Substitutions in a nanobody designed against human galectin-12

Target, human galectin-12 (LGALS12): MSQPSGGRAPGTRIYSWSCPTVMSPGEKLDPIPDSFILQPPVFHPVVPYVTTIFGGLHAGKMVMLQGVVPLDAHRFQVDFQCGCSLCPRPDIAFHFNPRFHTTKPHVICNTLHGGRWQREARWPHLALRRGSSFLILFLFGNEEVKVSVNGQHFLHFRYRLPLSHVDTLGIFGDILVEAVGFLNINPFVEGSREYPAGHPFLLMSPRLEVPCSHALPQGLSPGQVIIVRGLVLQEPKHFTVSLRDQAAHAPVTLRASFADRTLAWISRWGQKKLISAPFLFYPQRFFEVLLLFQEGGLKLALNGQGLGATSMNQQALEQLRELRISGSVQLYCVHS

Starting binder, a 123-residue nanobody: QVQLQESGGGLVQPGGSLRLSCAASGFTFDDYTMYWVRQAPEKGLEWVSDIYSSGGDTHYKDSVKGRFTVSRDNAKNTLYLQMNSLKPEDAAQYYCARDSYDYYSHKNWFDVRGQGTQVTVSS

The two are predicted to dock like this:
């Protein structure tokens, strides 16, 4: 039996939700540029789910959706919106709507502008079925969003509204959401329209033990990256990210020390070189450390922002065999 | 105002044919996928067929594949369903429909539809 929704666009119905502010009062941090604050993932949100995208969208942002399509699903949608008002409805820059009612699932994409839906765009052959798990990644480039499903590129959609106006994510319909992630691309790589290597799964209960050892059987080469995502513990003392060679020497170690609120490079001989940046690790806050390896050394980005570099000759990079992370953190991603 | 008006239903014997039409107004017809759905007495709405905005890419419920043909004339804002080799189980009220985009009505996403046209198949 159909229910009349009478040509009303999404968002005209009354739902129990509030439009989040950019910063909640519970996040009373010292004055820190918004660019340093990593938007935490959300686990098992109740659908319908609407949230602010911290700092809005711009090229180089990614949104990740992990979940399960229900056995009786008809459709779900993910909306990238310009605001969160209920009446009038916000503009929707990108409406992404998987549908399962036909024998072959497909996606409808569209834009809502000024209360009017625009021209439909349809992508057939969605390799996602009722009852299956999924990982969907939305990669926002300069001219278009690209979407992958389970590690495979699926569609692109050219923007019809300015991406910079998008500040809200909405998720509705027949979907069981396990996690929503707000990710940054590698800030050191031109051509930011490539999906990250591997699958950036987010886990509510981290499976990685700390100390964590991650093998580097071929060493490291220029252009490679290491990504570490984690949560700082309740009463942290320090943590380190160390690169070790075959002899278990650590030619470079990144150390965050909470007692004196410093971030530093530590050489194999224990020499300390402070990174000149505000200390941005806080108890119970998520972080992302990216290390980019290049000829002559490596670069550090924290929460998507480049912060520092240190020297290391090419021969030393090729001799690294182990990444070791220890100290006052939980880990949910170590990616090389 | 979105308006959809179905016509062309009637009484036919098994094995017979009917051609349904749907006149659309109040929206840019060639921007949207259009659907045929049907409802037999005491049953819910059932998807029958759809056709992409350009007139290509058609889909059919398995039980009607090979017998029914959906088409559209975007210049006339008209959707068609040619029904051949009709069977008693095809008897239903037939509706043309457009997507409402109403996420709350996910099981009833065909709620932008006309009043329908009756197809009766009797021996």
């Amino acid at each position: 039996m159909s229910q009349p929704s009478g040509g009303r666009a999404p968002g005209t119905r009354i739902y129990s939700w509030s439009c989040p502010t950019v910063m909640s009062p519970g996040e009373k941090l010292d004055p820190i540029p918004d660019s340093f604050i990593l938007q935490p993932p959300v686990f098992h949100p109740v659908v319908p789910y609407v949230t602010t995208i911290f700092g809005g969208l711009h090229a180089g942002k990614m949104v990740m959706l992990q979940g399960v399509v229900p056995l009786d699903a008809h459709r779900f949608q993910v909306d990238f919106q310009c605001g969160c008002s209920l009446c009038p409805r916000p503009d929707i820059a990108f409406h992404f709507n998987p549908r399962f009612h036909t024998t072959k699932p497909h996606v409808i994409c569209n834009t809502l502008h000024g209360g009017r839906w625009q021209r439909e765009a349809r992508w057939p052959h969605l390799a996602l079925r009722r009852g299956s798990s999924f990982l969907i990644l939305f990669l926002f480039g300069n001219e278009e969003v690209k979407v992958s499903v389970n590690g495979q590129h699926f569609l692109h959609f050219r923007y019809r509204l300015p991406l910079s106006h998008v500040d809200t994510l909405g998720i509705f319909g027949d979907i069981l959401v396990e996690a929503v992630g707000f990710l940054n691309i590698n800030p050191f790589v031109e051509g930011s329209r490539e999906y990250p290597a591997g699958h950036p799964f987010l886990l509510m209960s981290p499976r990685l033990e700390v100390p964590c050892s991650h093998a580097l059987p071929q060493g490291l080469s220029p252009g490679q990256v290491i990504i570490v995502r984690g949560l700082v513990l309740q009463e942290p003392k320090h943590f380190t990210v160390s690169l070790r060679d075959q002899a278990a020497h650590a030619p470079v170690t990144l150390r965050a020390s909470f007692a004196d609120r410093t971030l530093a490079w530590i050489s194999r001989w224990g020499q300390k070189k402070l990174i000149s940046a505000p200390f941005l690790f806080y108890p119970q806050r998520f972080f992302e450390v990216l290390l980019l390896f290049q000829e002559g050394g490596l670069k550090l980005a924290l929460n998507g922002q480049g912060l520092g570099a240190t020297s290391m000759n090419q021969q030393a990079l090729e001799q690294l065999r182990e990444l070791r992370i220890s100290g006052s953190v939980q880990l949910y991603c170590v990616h090389s | 105002q979105v308006q959809l008006q179905e016509s062309g239903g009637g009484l036919v014997q098994p094995g017979g044919s009917l051609r349904l039409s749907c006149a659309a107004s109040g929206f840019t017809f060639d921007d949207y996928t259009m659907y045929w759905v049907r409802q037999a007495p005491e049953k819910g709405l059932e998807w029958v067929s759809d056709i992409y905005s350009s007139g290509g890419d058609t889909h059919y419920k398995d039980s009607v594949k090979g017998r029914f043909t959906v088409s559209r004339d975007n210049a006339k804002n008209t959707l068609y369903l040619q029904m051949n080799s009709l069977k008693p189980e095809d008897a239903a009220q037939y509706y043309c429909a457009r997507d409402s985009y109403d996420y709350y009505s996910h099981k009833n996403w065909f709620d932008v539809r006309g009043q329908g046209t009756q197809v009766t198949v009797s021996s």

The site spans strands and neighbouring loops of the target. It is rich in arginine (Arg75, Arg99, Arg119, Arg122) and also presents Trp117 and Glu120. The starting binder meets these arginines with aspartates from its three binding loops, CDR1 to CDR3. Residues are numbered sequentially along each chain, not by an antibody scheme. All structures and outcomes here are computational predictions, untested by experiment. Each variant is compared with the baseline, the best design up to that point.

The first variant carries Asp102→Met in CDR3, where the aspartate only grazes target Arg75. The result is a predicted loss, and the starting design remains the baseline. Methionine lies against target Arg89, but the binder shifts and its Asp31 gives up a salt bridge to Arg119 and a backbone hydrogen bond to Glu120. A nonpolar contact with arginine probably does not repay that cost.

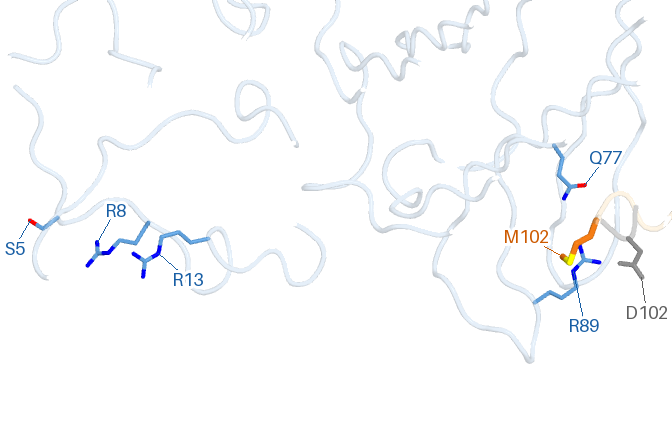
Binder Asp102→Met, with the old side chain in gray, the new one in orange, and target residues including Gln77 and Arg89 in blue. Dashes in these pictures mark polar contacts in a single prediction; a bond that most other predictions lack is treated as absent in the text.

Asp102→Glu replaces the same lightly engaged aspartate. It gives a predicted gain and becomes the baseline. Glutamate rests on target Arg89 and forms a salt bridge with it, and in the shifted pose binder Ser53 gains hydrogen bonds to target Glu120. Since methionine also reaches Arg89, the benefit likely comes from combining length with negative charge.

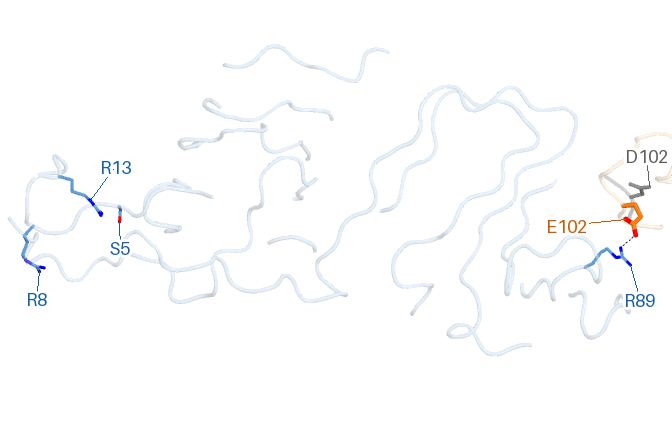
Binder Asp102→Glu with target Ser5, Arg8, Arg13 and Arg89.

The next variant pairs Ser105→Ala with Trp109→Asn in CDR3. The serine has no persistent partner, while the tryptophan lies against target His74 and Arg75. The prediction is essentially unchanged, and neither substitution is kept. Asn109 hydrogen-bonds to target Arg75 and touches Arg99 as the pose moves, and Ala105 stays free. Polar contacts may make up for the lost aromatic surface.

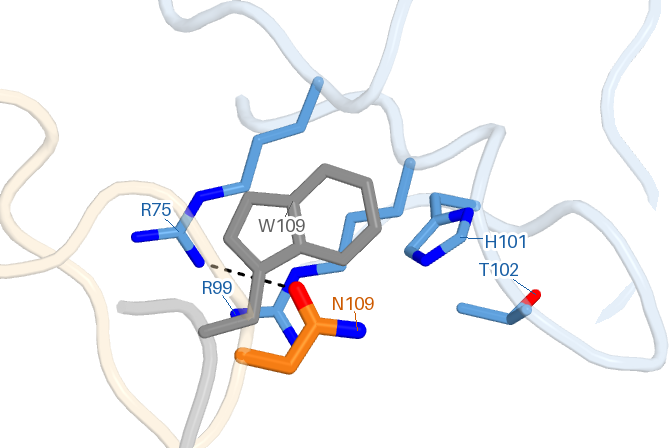
Binder Trp109→Asn near target Arg75, Arg99, His101 and Thr102, with the old binder overlaid on the new pose.

Asp99→Arg is then combined with Ser105→Ala at the uncontacted serine. Binder Asp99, in CDR3, forms salt bridges with target Arg75 and Arg99, though it lies near the like-charged Glu120. A large predicted loss follows, and the baseline stands. The binder can no longer be placed reliably on the target. Charge reversal between arginines is the likely cause, as Ala105 was tolerated in the preceding variant, but it is not tested alone.

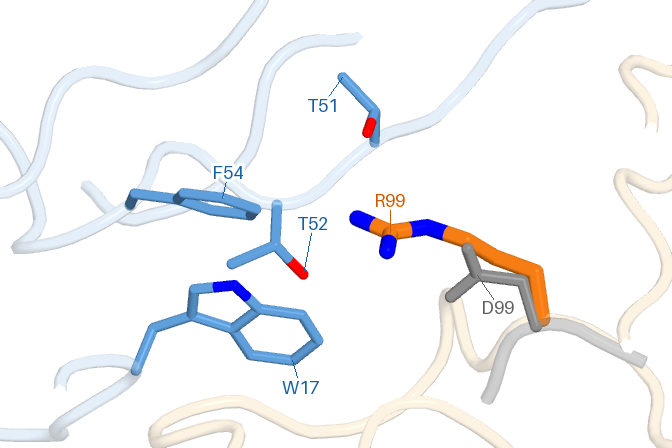
Binder Asp99→Arg with target Trp17, Thr51, Thr52 and Phe54, the old binder superimposed on the new pose.

Another variant joins Ser53→Tyr in CDR2 with Trp109→Asp. Ser53 hydrogen-bonds to target Glu120 through both backbone and side chain, and Trp109 contacts target His74 and Arg75. The predicted loss is large, and both are set aside. Asp109 makes a salt bridge with target Arg75 and a hydrogen bond to His74, while Tyr53 leaves Glu120 to lie against Arg119. The pose shifts, breaking the salt bridge from binder Asp57 to target Arg122. Tyrosine may be too bulky for the serine's place, although the two effects cannot be separated.

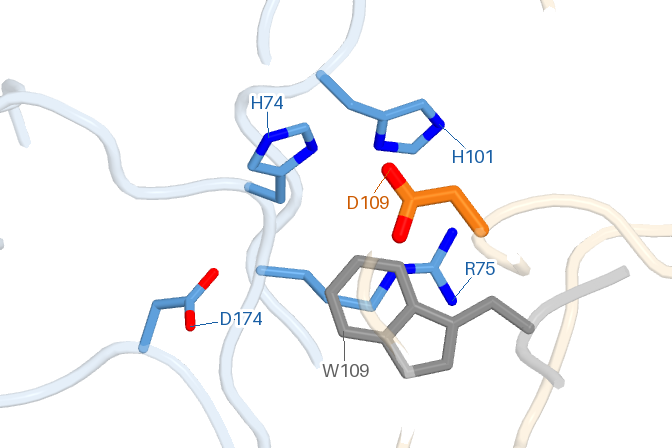
Binder Trp109→Asp with target His74, Arg75, His101 and Asp174.

His59→Tyr in CDR2 comes together with Ser105→Pro. In the baseline the histidine touches target Thr102, and the serine still lacks a partner. This pair yields a predicted gain, and both are carried forward. Tyr59 spreads across target Thr102, Lys104 and His106 and hydrogen-bonds to Arg122, whereas Pro105 makes no lasting contact here. The larger ring and its hydroxyl could explain the gain, but proline may also help by stiffening CDR3.

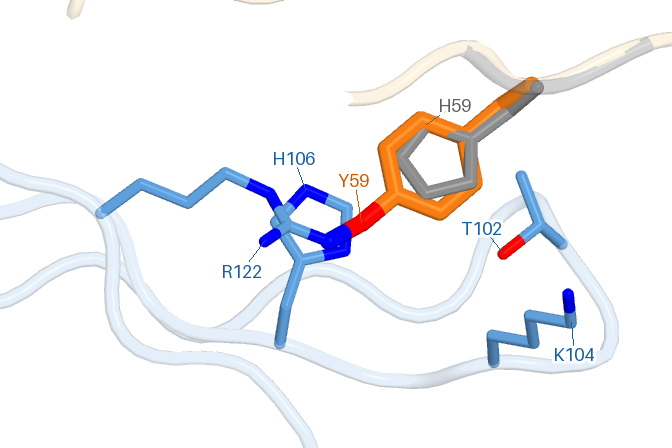
Binder His59→Tyr among target Thr102, Lys104, His106 and Arg122, with the old binder overlaid on the new pose.

His106→Ser alters a binder CDR3 residue that has no stable contact in this baseline. The predicted effect is neutral, so histidine stays. Serine likewise finds no partner. Hydrogen bonds elsewhere are exchanged, with binder Thr28 gaining one to target Arg116 and binder Asp50 losing one to His101, and such changes may cancel.

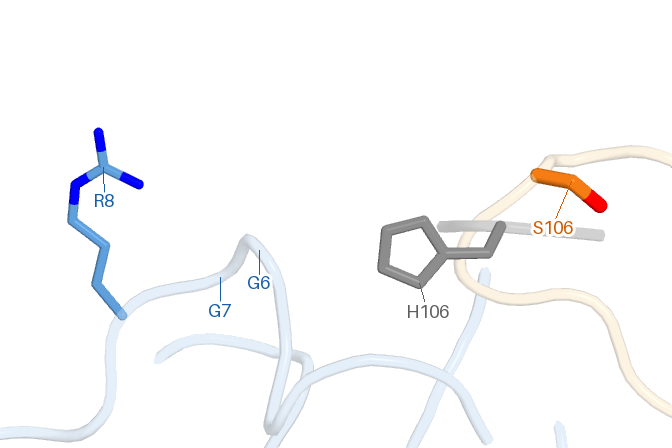
Binder His106→Ser with target Gly6, Gly7 and Arg8.

His106→Asn puts an amide at the same unengaged position. It brings a predicted loss and is not kept. Asparagine also makes no consistent contact, while binder Thr33 loses its backbone hydrogen bond to target Glu120. Other hydrogen bonds form, however, so the contacts do not clearly explain the result.

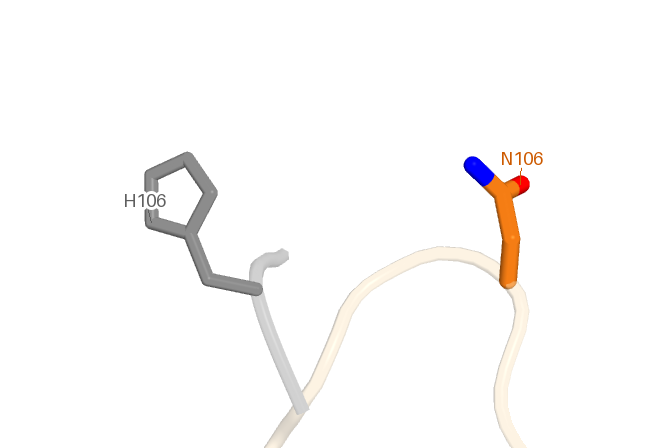
Binder His106→Asn, with the old binder overlaid on the new pose and no target residue near enough to draw.

Tyr52→Ser removes a CDR2 ring that lies across target Ile108, Glu120 and Arg122 and hydrogen-bonds to the Arg122 backbone. The outcome is probably a predicted loss, and tyrosine is retained. Serine touches only Arg122, which suggests that a short side chain cannot cover this patch.

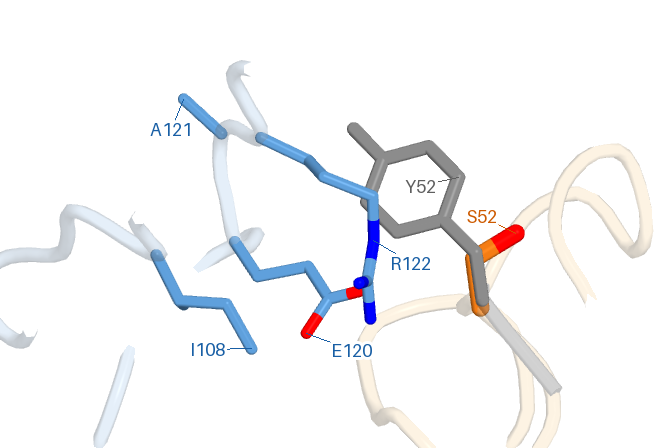
Binder Tyr52→Ser with target Ile108, Glu120, Ala121 and Arg122.

His106→Gly removes the binder's unpartnered side chain altogether. A predicted gain makes this the new baseline. Glycine has no steady contact of its own, but binder Tyr52 adds a hydrogen bond to the target Glu120 backbone and contact with Ala121, and binder Tyr103 settles against Arg75. Size alone does not account for this position, since asparagine is smaller than histidine and fares worse. Glycine may instead permit a backbone turn after Pro105 that seats other residues better.

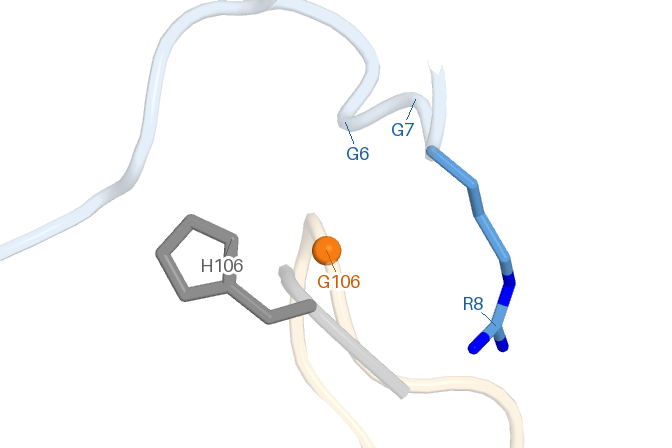
Binder His106→Gly with target Gly6, Gly7 and Arg8.

The following variant combines Asp31→His in CDR1 with Tyr52→Gln. Asp31 forms a salt bridge with target Arg119, and Tyr52 now covers target Ile108 and Glu120 through Arg122. Together they produce a predicted loss, leaving the baseline in place. His31 keeps the backbone hydrogen bond to target Glu120 but not the salt bridge, although binder Asp30 forms one with Arg119. Gln52 touches only Arg122. Reduced coverage at position 52 would agree with the serine variant, but either substitution may contribute.

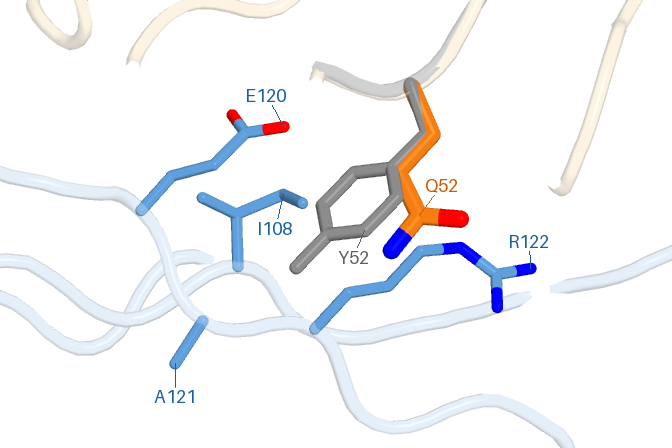
Binder Tyr52→Gln with target Ile108, Glu120, Ala121 and Arg122.

Gly106→Tyr places a ring where the binder has no regular contact. This is a predicted loss, and glycine stays. The tyrosine only brushes target Cys87. Its neighbours Tyr104 and Pro105 find new contacts, but those that binder Tyr52 and Tyr103 gained with glycine disappear, consistent with a role for this position in loop shape.

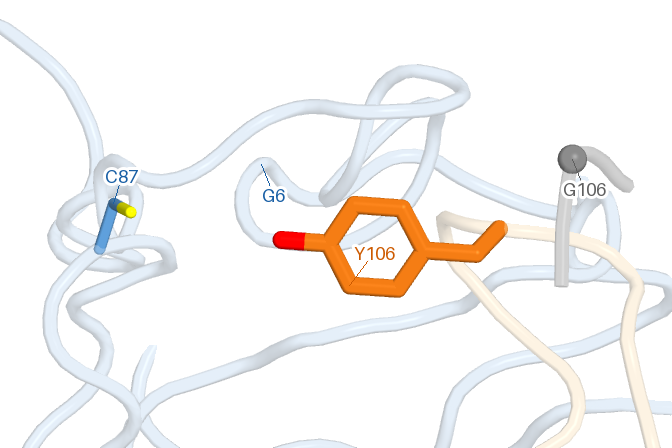
Binder Gly106→Tyr with target Gly6 and Cys87.

Thr33→Glu changes a CDR1 residue whose backbone and hydroxyl both hydrogen-bond to target Glu120. The variant shows a large predicted loss and is dropped. No dependable binding arrangement emerges. A longer, negative side chain facing Glu120 probably replaces close hydrogen bonding with crowding and repulsion.

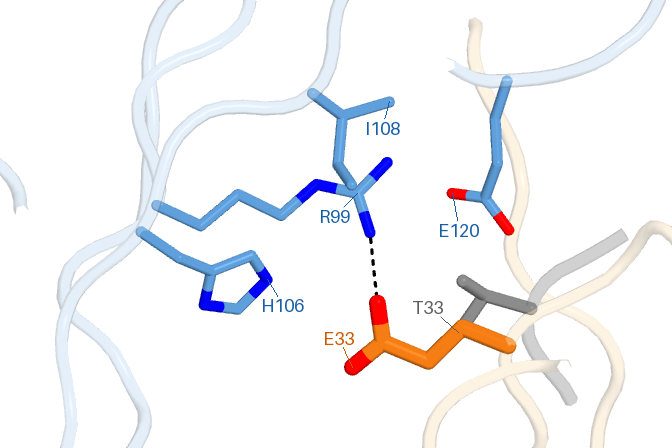
Binder Thr33→Glu with target Arg99, His106, Ile108 and Glu120.

Asn108→Glu alters a CDR3 residue in marginal contact with target Arg8. The substitution gives a predicted loss and is not adopted. Glutamate forms no salt bridge with Arg8 or any other lasting contact. Elsewhere, binder Tyr35 loses its hydrogen bond to target Arg75, and binder Tyr52 trades target Glu120 for His106, so the cost may be indirect.

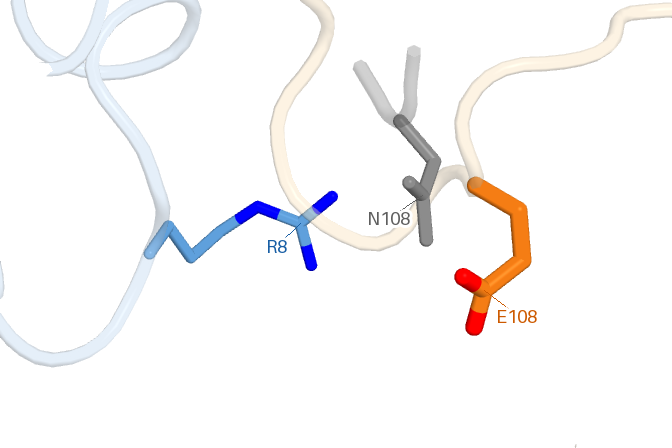
Binder Asn108→Glu with target Arg8.

The best design overall carries His59→Tyr, Asp102→Glu, Ser105→Pro and His106→Gly. It shows a large predicted gain over the start, with a confidently modelled interface.

Final binder: QVQLQESGGGLVQPGGSLRLSCAASGFTFDDYTMYWVRQAPEKGLEWVSDIYSSGGDTYYKDSVKGRFTVSRDNAKNTLYLQMNSLKPEDAAQYYCARDSYEYYPGKNWFDVRGQGTQVTVSS

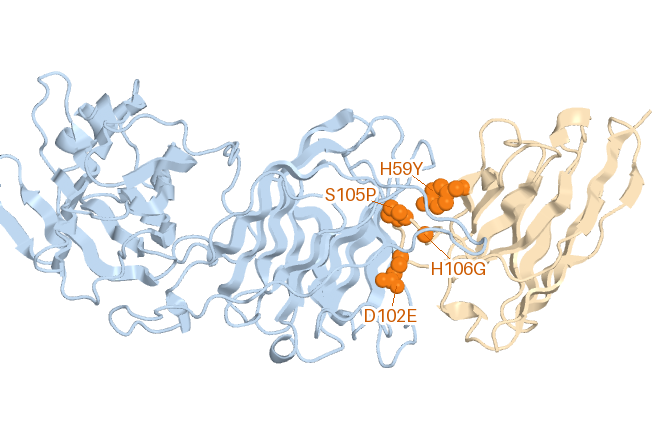
The final complex, with the target in pale blue, the binder in pale orange, and side chains that differ from the start as orange spheres.

Against this target, the predictions favor acidic binder residues placed where they reach an arginine: Asp31 at Arg119, Asp57 at Arg122, Asp99 at Arg75 and Arg99, and the longer Glu102 at Arg89. Around target Glu120 they favor small, neutral hydrogen-bonding residues, namely binder Thr33 and Ser53. Binder tyrosines at 52, 59 and 101 supply both broad contact and hydrogen bonds. In CDR3, glycine is preferred at 106, apparently for loop shape, while Pro105 is supported only in combination with Tyr59. The predictions argue against an acid at 33 and, less directly, against positive charge at 99, bulk at 53 and removal of the ring at 52. Although the site is basic, they do not reward negative charge that finds no partner, as at binder position 108.